The starting design is an 81-residue minibinder that sits along the edge of a β-sheet in its target, the signal recognition particle 9 kDa protein from Pancrustacea.

Target sequence: MTFVPNWEEFEKAAEMLYLQDPINTRYSVKYSHSKGAFNVKITDNKKCLQYKTEVQQDVRKIDKFMSNLLRHMASNDN

Starting design: EKLIRIDSATYYEPKGNPVAVVTLESDDGDVIITLFANKAVVTESDLKQFLRDFGEEPNIVGAPEVIKLQKVKKPLKFNFQ

In silico complex, binder last:
Amino acid sequence: MTFVPNWEEFEKAAEMLYLQDPINTRYSVKYSHSKGAFNVKITDNKKCLQYKTEVQQDVRKIDKFMSNLLRHMASNDN
Amino acid sequence: EKLIRIDSATYYEPKGNPVAVVTLESDDGDVIITLFANKAVVTESDLKQFLRDFGEEPNIVGAPEVIKLQKVKKPLKFNFQ
Repeated sequence: MTFVPNWEEFEKAAEMLYLQDPINTRYSVKYSHSKGAFNVKITDNKKCLQYKTEVQQDVRKIDKFMSNLLRHMASNDN
Repeated sequence: EKLIRIDSATYYEPKGNPVAVVTLESDDGDVIITLFANKAVVTESDLKQFLRDFGEEPNIVGAPEVIKLQKVKKPLKFNFQ
């Protein structure tokens, strides 16, 4: 399990993880109302990358990444 | 012990490649959205394993061993409220 402290580095590493094994990729985001924090995780069951932020405006980039990932997952030919 | 409820359990399959989208909410108000590539069926074990990686010991209330996903025509809009 690896925390990546910079979003740009996380996004690049997460894209590489997905492209290497797109069928087994799992992604989650957790929002804690009490802490005002987002915890983002992506894994292929071998490597796991995480990103954490307490900046509310980061919801925009997290949502954009998640929506793009969903679109790629759903359009990948078997 | 934190209680976690499944809020929605869907899959999106516009081209025959299903993506499972499961939204969970804890009793203290945390919202968790999960994406499982290439899945139209998700088990309780799948969810528990994934949640443990956030450092949670999950107690998923009322979850059957196999979670039935509802097929959706459009991707869900993500809402953290």

The binder's third strand pairs with that edge, with V31, I33, L35 and A37 making backbone hydrogen bonds to target Y31, V29, Y27 and T25, respectively. On one side, the binder's first helix lies over target R26, S28 and K41. On the other, its strands and loops meet a helix carrying target M66, L70, M73 and A74. Residues belong to the binder unless marked as the target's.

All structures and outcomes here come from computation, not measurement. Each variant is built on and compared with the current lead, the best design so far.

## Variant 1: I32→S and L35→E

In the third strand, I32 rests against target K30, and L35 against target Y27, L70 and M73. Together, I32→S and L35→E reduce predicted affinity, and the starting design remains the lead. S32 keeps its contact, while E35 gains a hydrogen bond to target Y27 but loses the helix. A carboxylate probably suits this nonpolar patch poorly, though the serine may share the blame.

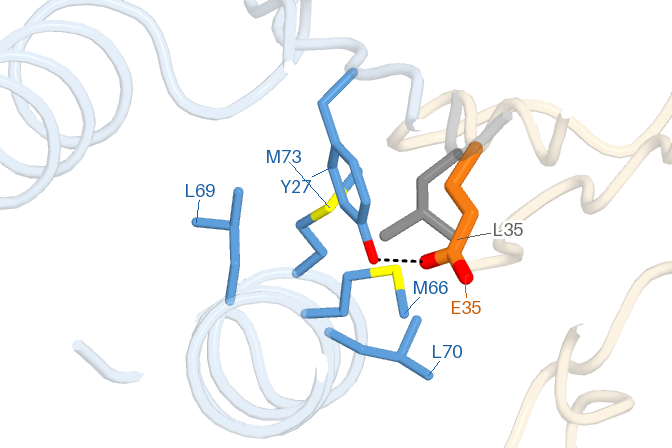
L35→E beside target Y27, M66, L69, L70 and M73, with the old side chain gray, the new one orange and target residues blue. Only one of the repeated predictions is pictured each time, with dashes for its possible hydrogen bonds; a bond that most other predictions lack is treated as absent in the text.

## Variant 2: D46→L and Q81→D

D46, in the first helix, has no lasting target contact, and the terminal Q81 grazes target H33. Benchmarked against the current lead, the variant with D46→L and Q81→D ranks about equally for predicted binding and is set aside. L46 brushes target R26 and D81 brushes target H33, so both positions seem too peripheral to matter much.

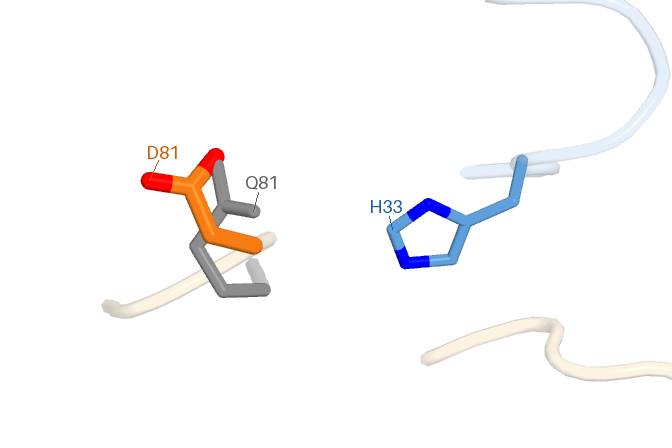
Q81→D next to target H33.

## Variant 3: L35→V

L35 spans target Y27, L70 and M73. With L35→V, modelled binding comes out about equal to the current lead's, and leucine stays. Valine keeps the backbone bond and packing with target Y27 but falls short of the helix. A smaller side chain appears acceptable here when it is still nonpolar.

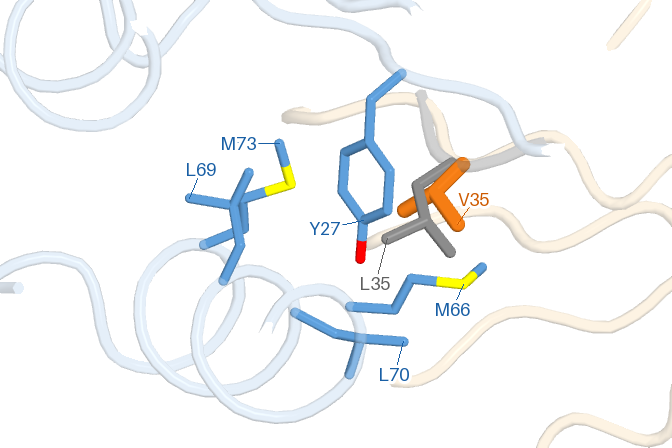
L35→V among target Y27, M66, L69, L70 and M73.

## Variant 4: Y12→R and F80→Y

Y12, in the first strand, covers target L70 and A74, while F80, in the terminal loop, nestles among target V29, Y31, F38 and V59. The Y12→R and F80→Y substitutions lower predicted affinity and are dropped. R12 finds no stable partner, and Y80 retains only target Y31 and V59. Either removing a ring from the helix or adding a hydroxyl to a nonpolar site could be responsible.

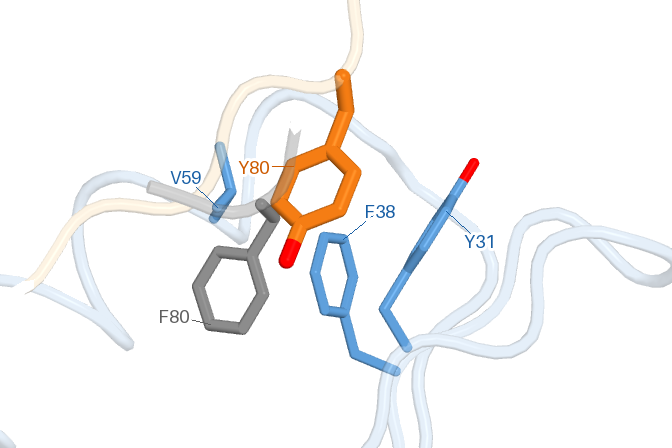
F80→Y near target Y31, F38 and V59, with the old binder laid onto the new pose.

## Variant 5: E25→R and L76→P

Neither E25, in the second strand, nor L76, in the terminal loop, touches the target consistently. Against the current lead, the variant with E25→R and L76→P ranks higher for predicted binding and takes its place. P76 now meets target L70, and nearby F78 gains target S67 and L70. Proline may stiffen the loop in a useful shape, although R25, still without a steady contact, could contribute indirectly.

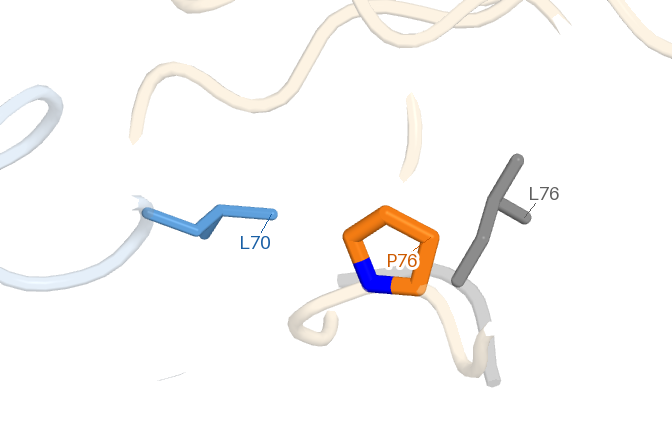
L76→P beside target L70.

## Variant 6: A37→L

A37 ends the third strand, bonding to the backbone of target T25 and touching target M73. With A37→L, computed binding comes out far weaker, so alanine stays. Leucine loses the backbone bond and only skims target M73, while T34 and F36 lose target S28 and R26. The larger side chain probably pries this end of the strand away.

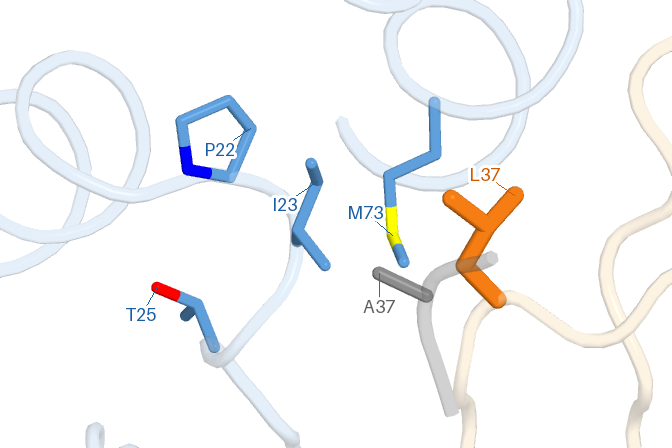
A37→L among target P22, I23, T25 and M73.

## Variant 7: D30→L

At the strand's other end, D30 forms a salt bridge with target K30 and a hydrogen bond with target S32. The D30→L substitution enhances predicted affinity and is carried forward. Leucine gives up both polar links but still lies against target K30, and G29 gains a backbone hydrogen bond to target H33. Longer strand pairing may outweigh the losses.

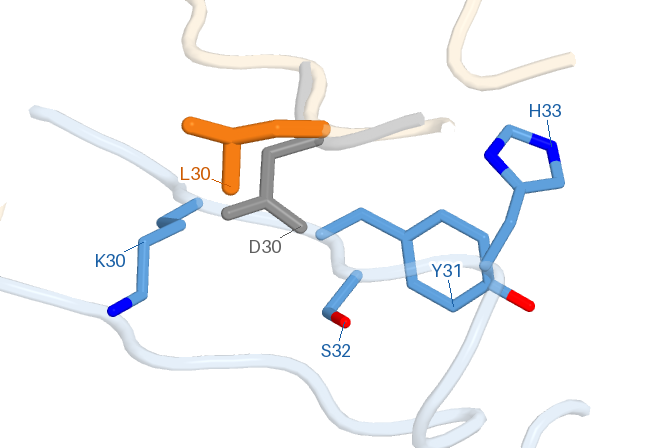
D30→L beside target K30, Y31, S32 and H33.

## Variant 8: I33→V and K39→S

I33 pairs with target V29, and the loop residue K39 sits near the similarly charged target R26. With I33→V and K39→S, predicted binding is about level with the current lead's, and neither is kept. V33 preserves the pairing and touches target M66, while S39 removes the charge. The repulsion may be mild, since a flexible lysine can turn toward water.

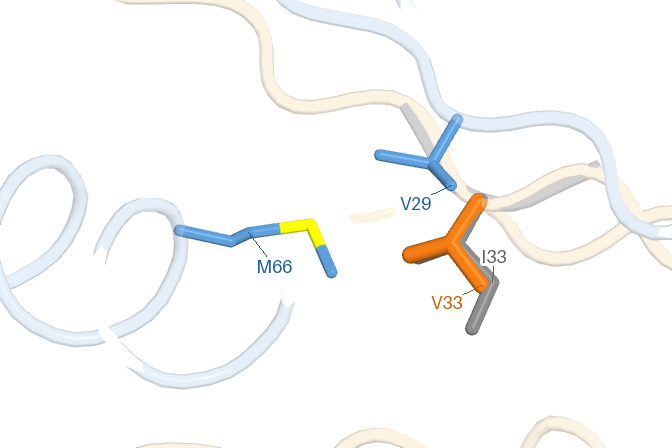
I33→V near target V29 and M66.

## Variant 9: V19→Y and L35→R

V19, in the second strand, contacts target L70, M73 and A74, and L35 lies between that helix and target Y27. The V19→Y and L35→R substitutions sharply reduce predicted affinity and are discarded. Y19 keeps only target M73. R35 bonds to the backbone of target T25 but loses its strand pairing with target Y27. Bulk and charge plausibly both disturb this nonpolar core.

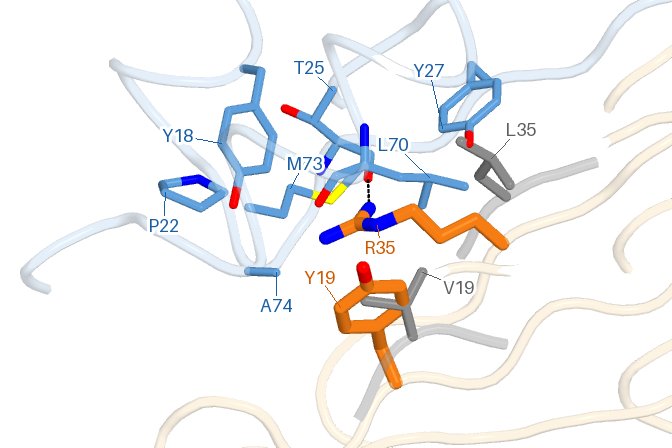
L35→R and V19→Y with target Y18, P22, T25, Y27, L70, M73 and A74.

## Variant 10: I32→V, E56→F and F78→Y

I32 and the loop residue E56 both touch target K30, the latter through a salt bridge, while F78 covers target M66, S67 and L70. Benchmarked against the current lead, this triple variant ranks far lower for predicted binding and is dropped. V32 and F56 still reach the target lysine, but the salt bridge is gone, and Y78 holds only target M66. Either loss could explain the fall.

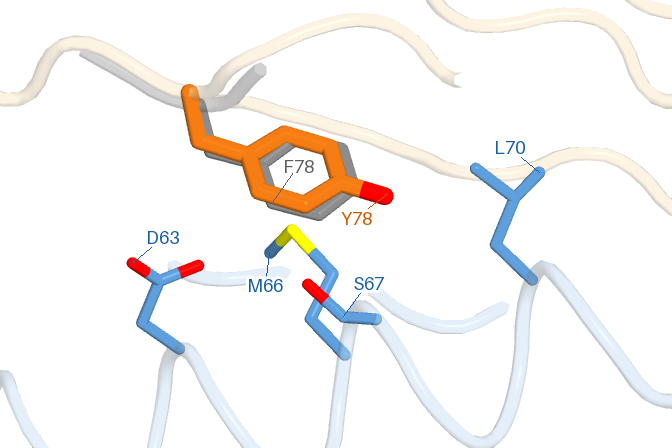
F78→Y against target D63, M66, S67 and L70.

## Variant 11: D53→S and E56→D

D53, in the first helix, forms a salt bridge with target K41, as E56 does with target K30. With D53→S and E56→D, modelled binding comes out weaker, and the lead stands. S53 hydrogen-bonds to target K41 without balancing its charge, and the shorter D56 keeps its bridge but loses its packing. Both charge and reach may matter on this basic face.

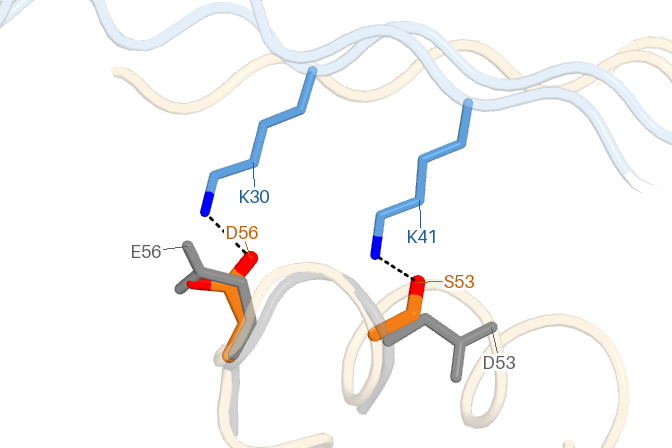
D53→S and E56→D facing target K30 and K41.

## Variant 12: A37→L and E56→Y

In the current lead, A37 tucks against target I23, T25 and M73, and E56 pairs with target K30. The A37→L and E56→Y substitutions greatly reduce predicted affinity and are not kept. Y56 reaches target S28, K30 and K41, but L37 hardly meets the target, the binder shifts, and V31 loses its backbone bond to target Y31. Given variant 6, the leucine could be enough to explain this.

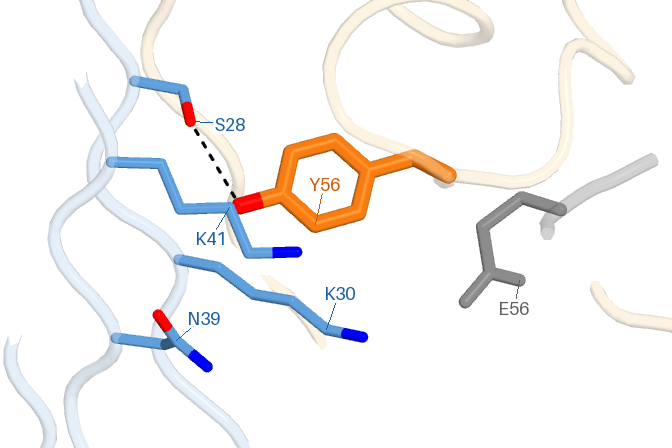
E56→Y near target S28, K30, N39 and K41, with the old binder laid onto the new pose.

## Variant 13: L30→V, I32→H and L35→K

L30 and I32 both touch target K30, while L35 contacts target Y27, M66, L69, L70 and M73. Compared with the current lead, this variant ranks far lower for computed binding and is discarded. V30 and H32 keep their contact, but K35 loses target L69 and M73, and G29 no longer bonds to target H33. Burying a charge at position 35 is a likely cost, though it is not isolated here.

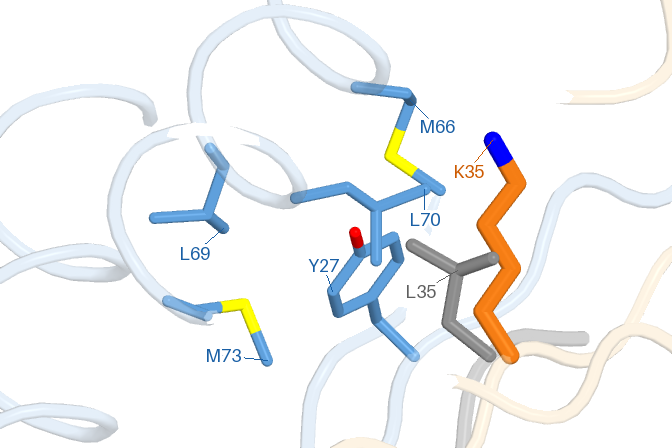
L35→K among target Y27, M66, L69, L70 and M73.

## Variant 14: V31→F and P76→Y

V31 pairs with target Y31, and P76 rests on target L70. With V31→F and P76→Y, predicted binding comes out much weaker, leaving the lead unchanged. F31 keeps the backbone bond, Y76 moves to target M66, and T34 loses target S28. The large rings may unsettle the fit, or the loop may miss proline's rigidity.

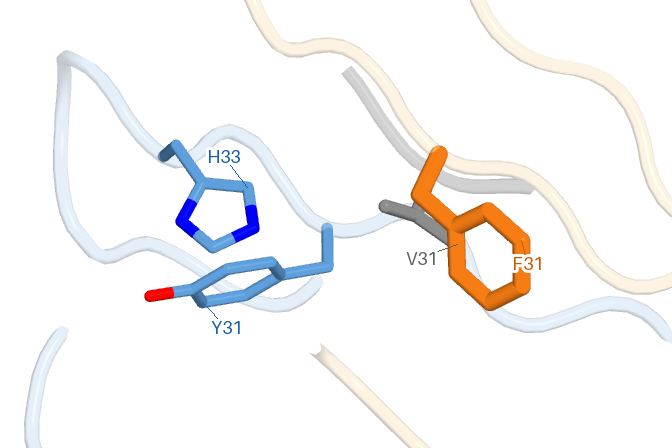
V31→F beside target Y31 and H33.

## Variant 15: F50→V

F50, in the first helix, lies across target R26, S28 and K41. The F50→V substitution is about neutral for predicted affinity and is not adopted here. Valine only grazes target R26 and S28, and backbone pairing rearranges near L30 and V31. The ring apparently adds little on this polar surface, despite its contacts.

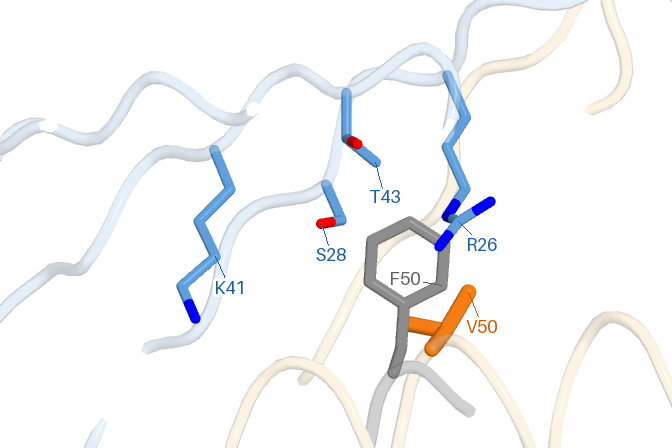
F50→V over target R26, S28, K41 and T43.

## Variant 16: A37→Y

A37 fits against target I23, T25 and M73. Benchmarked against the current lead, the A37→Y variant ranks far lower for predicted binding and is dropped. Tyrosine merely brushes target R26 and M73, the binder shifts, and backbone bonds disappear at both ends of the strand. As with leucine, there seems to be too little room.

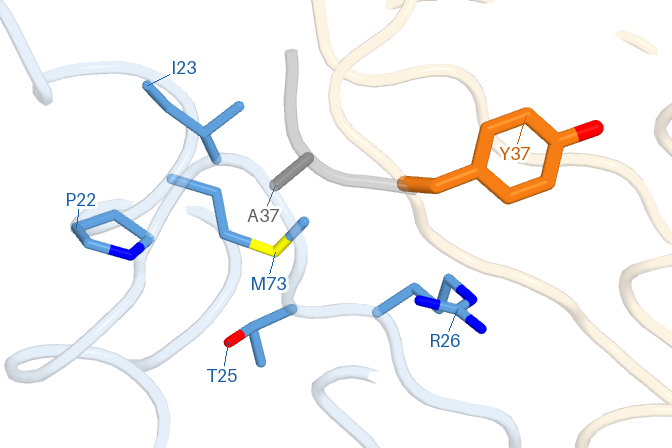
A37→Y among target P22, I23, T25, R26 and M73.

## Variant 17: K15→S, L30→D and F50→V

The loop residue K15 skims target A74 and S75, L30 touches target K30, and F50 covers target R26, S28 and K41. With all three substitutions, predicted binding comes out stronger, and this variant becomes the current lead. S15 hydrogen-bonds to the backbone of target A74, and D30 regains its polar links to target K30 and S32. V50 makes little contact, while D53 gains a salt bridge with target R26.

The serine's bond is a plausible contributor, since F50→V alone is neutral and leucine outranks aspartate in variant 7. The substitutions may also depend on one another, so none can take the credit alone.

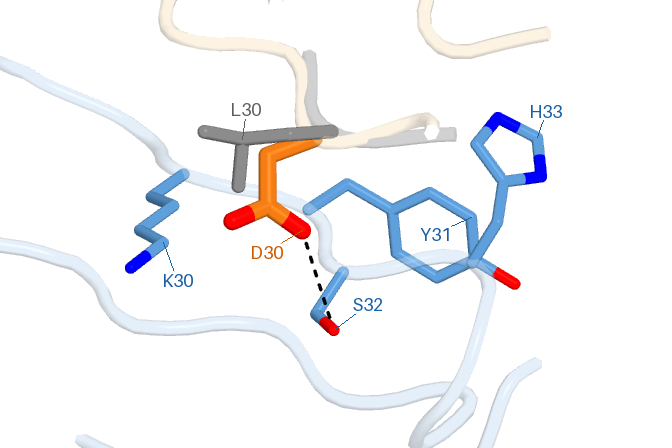
L30→D beside target K30, Y31, S32 and H33.

## Variant 18: P14→Q and V19→Y

The loop residue P14 touches target A74, and V19 meets target L70, M73 and A74. The P14→Q and V19→Y substitutions greatly reduce predicted affinity and are discarded. Both new residues keep those partners, but Y12 and P76 lose target L70, and S15 loses its hydrogen bond. Tyrosine may hold its neighbours off the helix, or removing proline may loosen the loop.

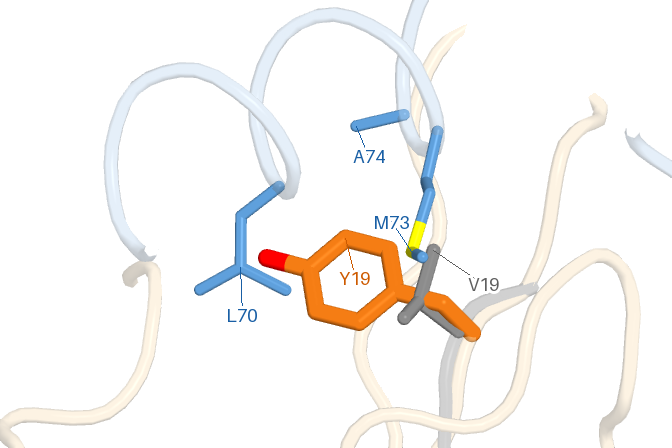
V19→Y against target L70, M73 and A74.

## Variant 19: N17→Y

N17, in the same loop, rests against target A74. Set against the current lead, the N17→Y variant ranks about equally for predicted binding, and asparagine stays. Tyrosine keeps that contact and adds target N76, probably too near the exposed rim to contribute much.

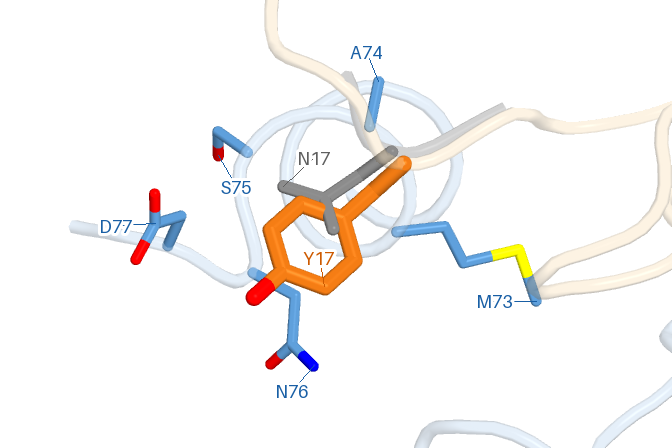
N17→Y near target M73, A74, S75, N76 and D77.

## What this target wants from a binder

The best design overall is variant 17, which differs from the start by K15→S, E25→R, F50→V and L76→P. It ranks far above the starting design for predicted binding, and its interface is modelled with confidence.

Final design: EKLIRIDSATYYEPSGNPVAVVTLRSDDGDVIITLFANKAVVTESDLKQVLRDFGEEPNIVGAPEVIKLQKVKKPPKFNFQ

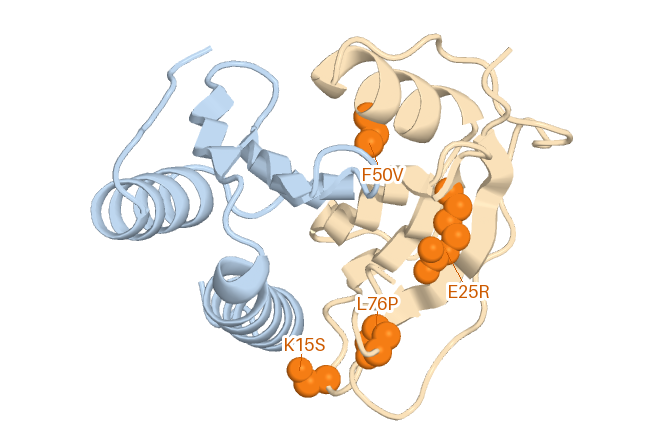
The final complex, with the target pale blue, the binder pale orange and side chains that differ from the start as orange spheres.

The predictions favor a strand that extends the target's sheet through backbone bonds at positions 31, 33, 35 and 37. Position 37 should stay small, as both leucine and tyrosine fare far worse than alanine. Position 35 accepts leucine or valine, whereas every variant with a charge there ranks lower, though always alongside other substitutions.

Against the target's helix, the models favor close nonpolar packing from Y12, a compact V19, P76 and F78, with S15 bonding to the backbone near the helix's end. F80 fills the nonpolar site around target V29, Y31 and F38. Combinations that put tyrosine at 19, 76, 78 or 80 all lose ground.

On the basic face formed by target R26, K30 and K41, the predictions favor keeping the acidic D53 and E56, while position 50 does not need a ring. Position 30 can work as aspartate or leucine, depending on context. Substitutions at the peripheral positions 17, 39, 46 and 81 make little predicted difference, so a new contact is best judged by whether the strand pairing and helix packing around it stay intact.